# Engineering a nanobody against a DUF6894 family protein

The target was a DUF6894 family protein from Methylobacterium.

Target sequence: MAVSDPAEIAVGACGKVGKTSMPRRLYRFHCLGGGDAVFDLCGRWLSSIREVRQQADRVALALMIGVSCQDWTMWFVDVRDAAGRLVLMRAFTVVKVA

Starting nanobody, numbered sequentially along the chain: EVQLVESGGGLVQPGGSLRLSCAASGFTVSNYNMGWFRQAPGQEREFVALIASIRSTTDYSDSARGRFTISRDNAKNTVYLQMNSLKPEDTGVYFCAAIKEDATREPDEYDYWGQGTQVTVSS

Computed backbone of the complex, before any changes:
Amino acid sequence: MAVSDPAEIAVGACGKVGKTSMPRRLYRFHCLGGGDAVFDLCGRWLSSIREVRQQADRVALALMIGVSCQDWTMWFVDVRDAAGRLVLMRAFTVVKVA
Amino acid sequence: EVQLVESGGGLVQPGGSLRLSCAASGFTVSNYNMGWFRQAPGQEREFVALIASIRSTTDYSDSARGRFTISRDNAKNTVYLQMNSLKPEDTGVYFCAAIKEDATREPDEYDYWGQGTQVTVSS
Repeated sequence: MAVSDPAEIAVGACGKVGKTSMPRRLYRFHCLGGGDAVFDLCGRWLSSIREVRQQADRVALALMIGVSCQDWTMWFVDVRDAAGRLVLMRAFTVVKVA
Repeated sequence: EVQLVESGGGLVQPGGSLRLSCAASGFTVSNYNMGWFRQAPGQEREFVALIASIRSTTDYSDSARGRFTISRDNAKNTVYLQMNSLKPEDTGVYFCAAIKEDATREPDEYDYWGQGTQVTVSS
């Protein structure tokens, strides 16, 4: 995502979340590193910590694939719930690129 | 072999302070996400504080924020929990825990645990 203002990302349409039989909660997946940030203004509705971890991996991989020649060693995904509480911090370096 | 040894617990009056230590062996604390959890009798372990390996980012439970400070001394391979303004509800066994992958508040995710140190806040 090559935007200079996170607020412009938030103006984009956040898709409707489909209902499932399990309770879903809103999580936001921010990527932070070296004074830089890619904020998740829409979030994602998920129902388990396993899904959250999988989504964090997808977000990290997408950024690493989309930006070549970048040092990712100090980057991590900062996952927050709807209340802004930390759910998970996952370093890009532990994400397997297979 | 990985080992975590807590110390510094004890009996203290309300409003007092304690500093807990968690000495680690078998791994380098700066490469791990380190957490403090506590357990009162008849209750589940609850999150108190963590310090992430990456950027030494810290996080606190609502009850700990503003009163407790987690820190790391890499030279001594030790993690500390400075507890100020202690209250009777802080009474419990305090556990140090370590996990390599994710910094998380969830106790069930942590791989390594110490044996715990008793903290009692009573007049």

All structures, and all judgements of whether a substitution strengthened, weakened or maintained binding, came from computation rather than measurement.

## CDR2 and the hydrophobic patch

The CDR2 substitution I54W gave a predicted loss against the starting design, which remained the reference. I54 had rested against target M74 and F76, whereas the mutant could not be placed reliably on the target. Tryptophan may have been too bulky for this hydrophobic patch.

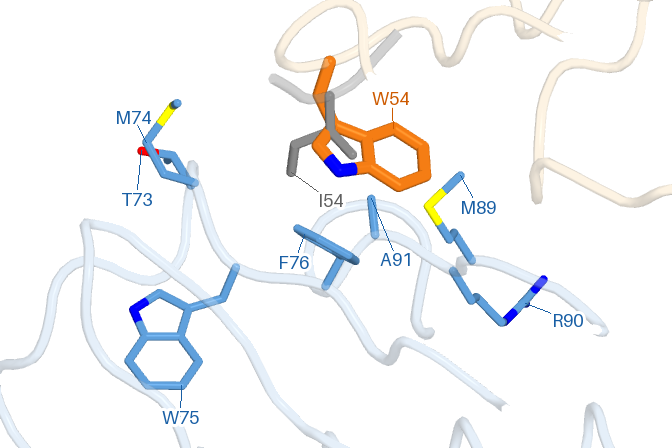
I54W near target M74 and F76, with the old side chain gray, the new one orange and target residues blue. The close-ups each come from a single predicted structure, whose polar contacts are dashed; the text follows the consensus of the predictions, so the two can differ.

## CDR3 and the target's arginines

D102W, in CDR3, ranked lower and was discarded. The aspartate had formed salt bridges with target R53 and R90 while lying against L88 and R90. No dependable model of the mutant complex emerged, but removing a negative charge shared by two arginines was a plausible cause.

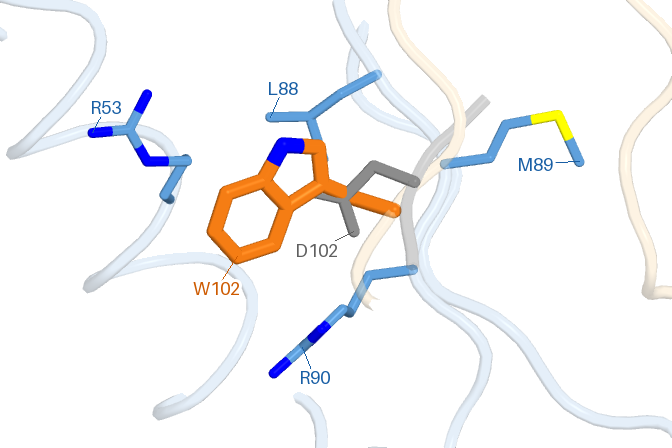
D102W beside target R53, L88 and R90.

R105V, also in CDR3, improved predicted binding, and this mutant became the reference. The arginine had held a positive charge near target R85. Valine instead packed against target L86 and V87, and its backbone hydrogen-bonded to that of V87. Elsewhere, binder L50 reached target L86, and binder D59 paired with target R80. The gain probably combined relief from repulsion with a closer fit along the target strand.

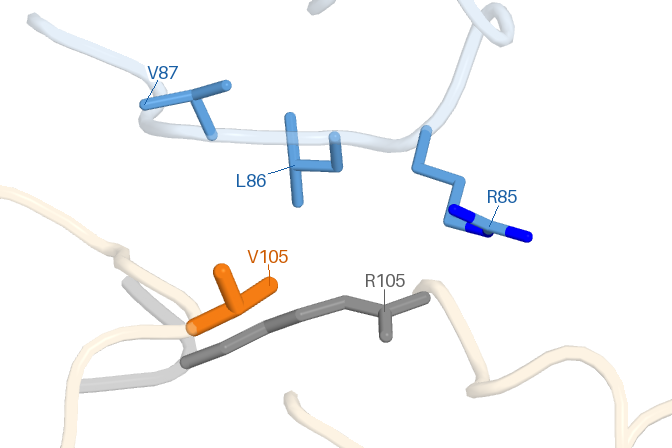
R105V beside target R85, L86 and V87.

## Around target L86

With D59Y in CDR2, predicted binding was essentially unchanged, so the reference stood. Tyrosine kept the contact with target L86 and exchanged the R80 salt bridge for a hydrogen bond to the L86 backbone. Meanwhile, binder L50 parted from target L86, and binder V105 from target V87. Gains and losses apparently balanced.

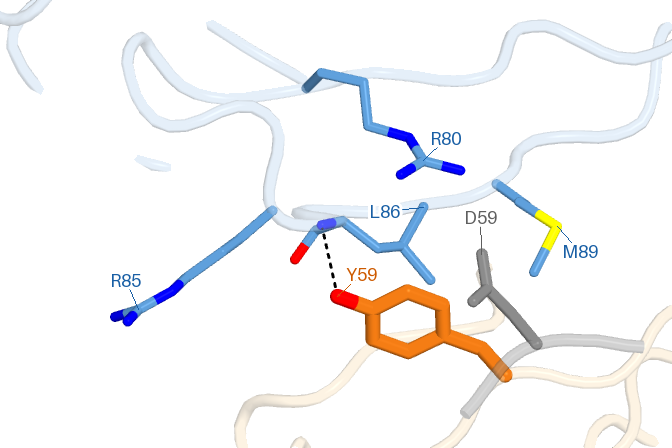
D59Y near target R80 and L86.

The predicted effect of V105G was negative, and valine was retained. Glycine only grazed target L86 and V87, without the backbone hydrogen bond. Some packing appeared elsewhere, but the salt bridges from binder D62 to target R85 and from binder E101 to target R90 disappeared. Since glycine also avoided the original repulsion, valine seemed to contribute something further, perhaps both nonpolar surface and a steadier backbone.

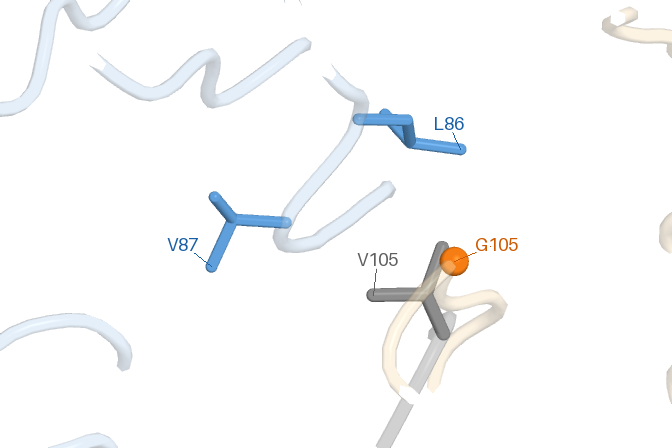
V105G beside target L86 and V87.

## The hydrophobic patch and the acidic side of CDR3

Together, I54F, E101V and D102K produced a large predicted loss and were rejected. In the reference, I54 had nestled among target M74, W75, F76 and A91, while binder E101 paired with target R90, and binder D102 with both R53 and R90. The mutant had no trustworthy placement. Removing both acids and adding a lysine probably suited those arginines poorly, although the phenylalanine could also have contributed.

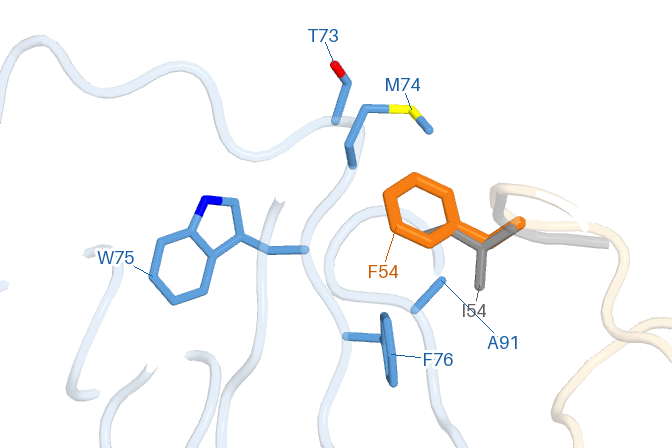
I54F near target M74, W75 and F76, with the mutant laid onto the earlier design's pose.

A mutant carrying L50T, I54M and E101K ranked far lower and was set aside. In CDR2, threonine nearly lost the contact with target L86, while methionine kept the same partners as I54. In CDR3, lysine gave up the salt bridge to target R90 and lay against the like-charged R53. Binder R65 also approached target R80, and binder E106 met target I49. Repulsion was a likely factor, but no substitution was isolated.

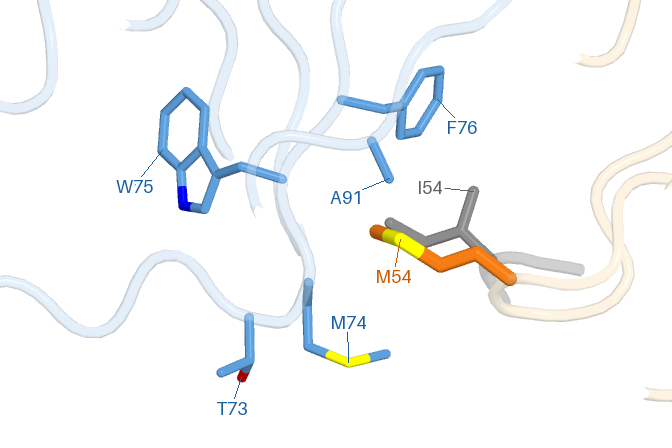
I54M among target M74, W75, F76 and A91.

T57I, in CDR2, ranked about level with the reference and was not adopted. Threonine had touched target M89, and the more hydrophobic isoleucine reached F76 as well. However, binder I54 lost contact with target W75, which may have offset the added packing.

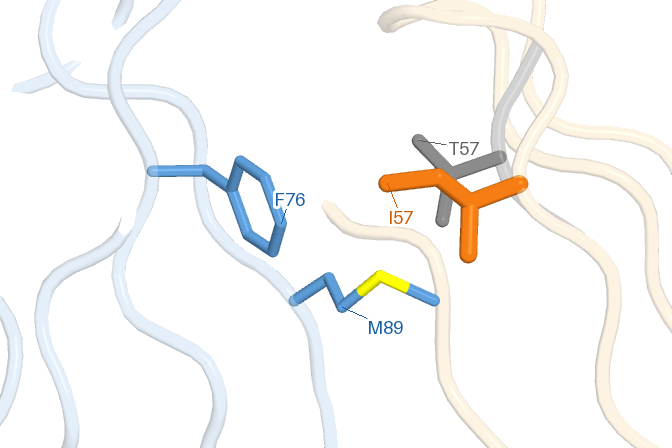
T57I beside target F76 and M89.

The CDR3 substitution E109D was predicted to be neutral, leaving the reference in place. The shorter aspartate preserved the salt bridge with target R53 but no longer leaned on target I49. This suggested that the extra reach of glutamate mattered little.

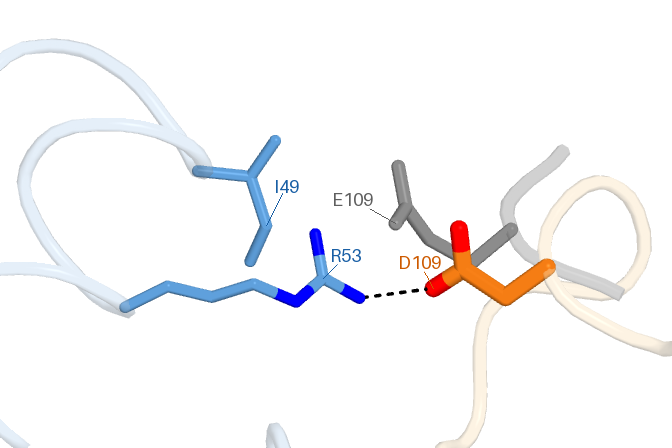
E109D near target I49 and R53.

## Along the target's V87–A91 strand

Combining T57I, D59Y and P107A brought a predicted gain, and all three entered the reference. I57 added target F76 to its M89 contact, and Y59 again traded the salt bridge with target R80 for a hydrogen bond to the L86 backbone. Position 107, in CDR3, had no persistent target contact as either proline or alanine. Binder D102 regained target L88, while binder L50, I54 and V105 each lost some packing.

The contacts did not explain the gain. T57I and D59Y had each been neutral, and P107A was never tested alone, so an effect on loop shape could not be separated from cooperation among the substitutions.

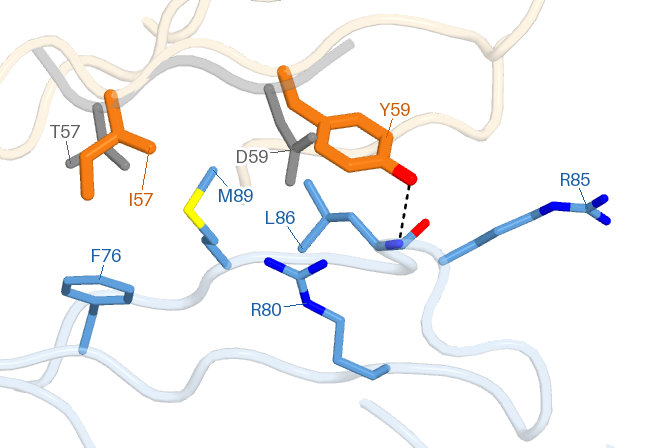
D59Y and T57I near target F76, R80, L86 and M89.

T104I, in CDR3, was expected to help and was carried forward into the reference. Threonine had hydrogen-bonded to the backbone of target V87 and touched L88. Isoleucine gave up that bond but spanned target L88 and the helix residue I49, a nonpolar pair that probably suited it better. Binder D102 lost its L88 contact, while binder E101 settled against target R53 and R90 and gained a salt bridge to R53.

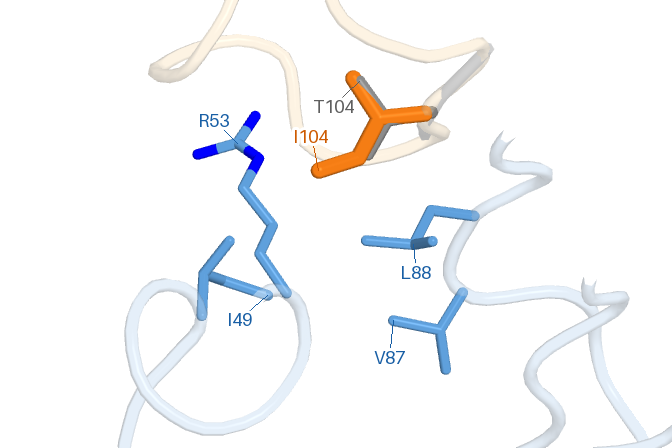
T104I among target I49, R53, V87 and L88.

Y59R reduced predicted binding, so tyrosine stayed. Arginine contacted target L86 and M89 and formed a salt bridge with D78, but it lacked the hydrogen bond to the L86 backbone and sat close to the positive R80. Binder E101 also disengaged from target R53. These costs apparently outweighed the new ion pair.

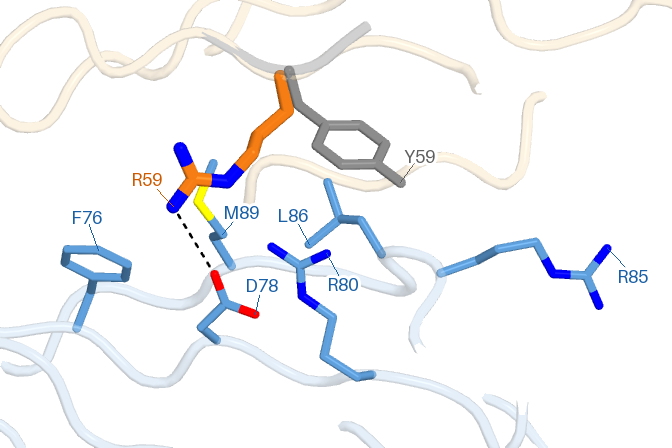
Y59R near target D78, R80, L86 and M89.

For D102N, the predicted effect was negative, and the reference was kept. A hydrogen bond to target R90 replaced the salt bridges to R53 and R90, and neighbouring binder E101 lost much of its hold on those arginines. Because asparagine is nearly the same size as aspartate, this mutant pointed to charge more clearly than D102W had.

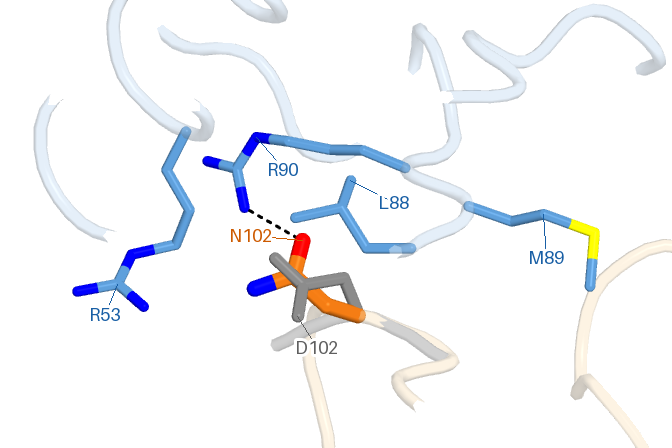
D102N beside target R53 and R90.

A103D, in CDR3, ranked far below the reference and was dropped. Alanine had sat against target M89, with a hydrogen bond joining their backbones. The mutant yielded no credible bound arrangement. Although target R90 was nearby, this close approach to the strand probably left too little room or water for a carboxylate.

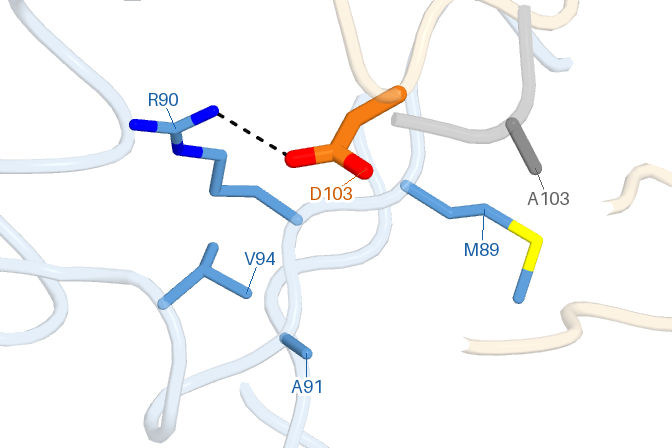
A103D near target M89, R90 and A91.

## The surfaces around target R90 and F76

R55A, I99V and E101T, made together, were expected to hurt and were not kept. In CDR2, alanine retained little of the contact between R55 and target M74. In CDR3, position 99 lost its marginal contact with target R53, and T101 merely brushed R90 where glutamate had paired with both arginines. Binder E109 also left target I49. The missing salt bridges offered a reasonable explanation, though the individual effects remained unresolved.

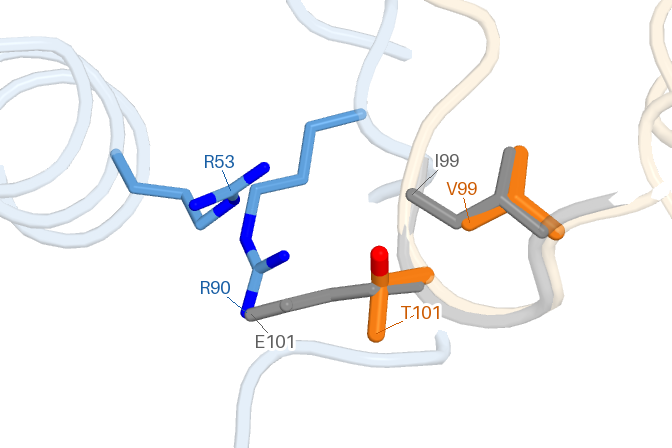
E101T and I99V near target R53 and R90.

The CDR2 combination I54L, I57L and Y59F sharply reduced predicted binding, and the reference held. L54 kept target F76 but exchanged M74 and A91 for M89, while L57 lost M89. F59 touched target L86 and M89 but had no hydroxyl for the hydrogen bond to the backbone. Binder E101 again separated from target R53. No single substitution could be blamed, but hydrophobicity alone seemed insufficient to preserve the fit.

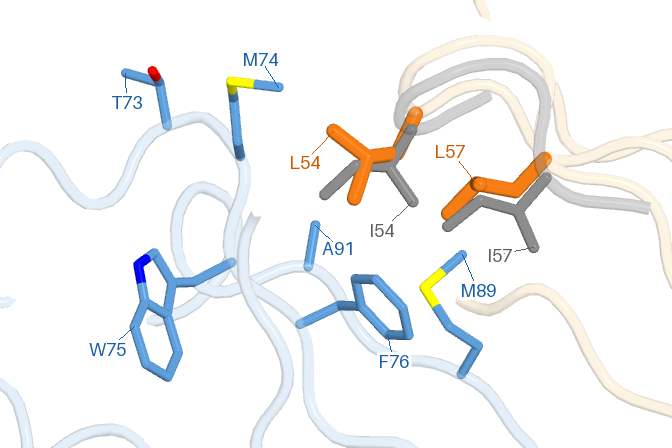
I54L and I57L among target M74, F76, M89 and A91.

## The whole interface

The best design carried T57I, D59Y, T104I, R105V and P107A. It ranked far higher than the starting nanobody, and its interface was modelled with confidence.

Final sequence: EVQLVESGGGLVQPGGSLRLSCAASGFTVSNYNMGWFRQAPGQEREFVALIASIRSITYYSDSARGRFTISRDNAKNTVYLQMNSLKPEDTGVYFCAAIKEDAIVEADEYDYWGQGTQVTVSS

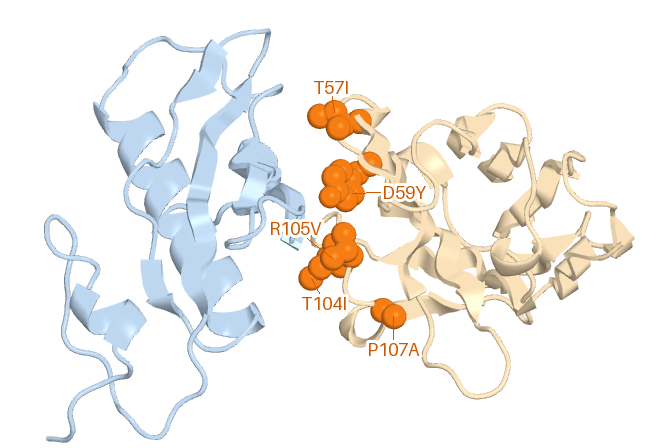
The final complex, with the target pale blue, the binder pale orange and side chains that differ from the start as orange spheres.

The predictions favored a CDR3 that followed the target's V87–A91 strand, with backbone hydrogen bonds from a small A103 and a nonpolar V105, and with I104 reaching target I49 and L88. They also favored acids facing target R53 and R90. The evidence was clearest for binder D102, indirect for E101, and compatible with either acid at 109. Framework D62 paired with target R85 but was never varied.

In CDR2, the preferred design placed isoleucines at 54 and 57 on the patch formed by target M74, F76, M89 and A91, with binder R55 alongside and Y59 bonded to the backbone of target L86. I57 and Y59 brought a predicted gain only when introduced together with P107A.

The predictions argued against tryptophan at binder positions 54 and 102, loss of the charge at 102, aspartate at 103, glycine at 105, and positive side chains near the target's arginines.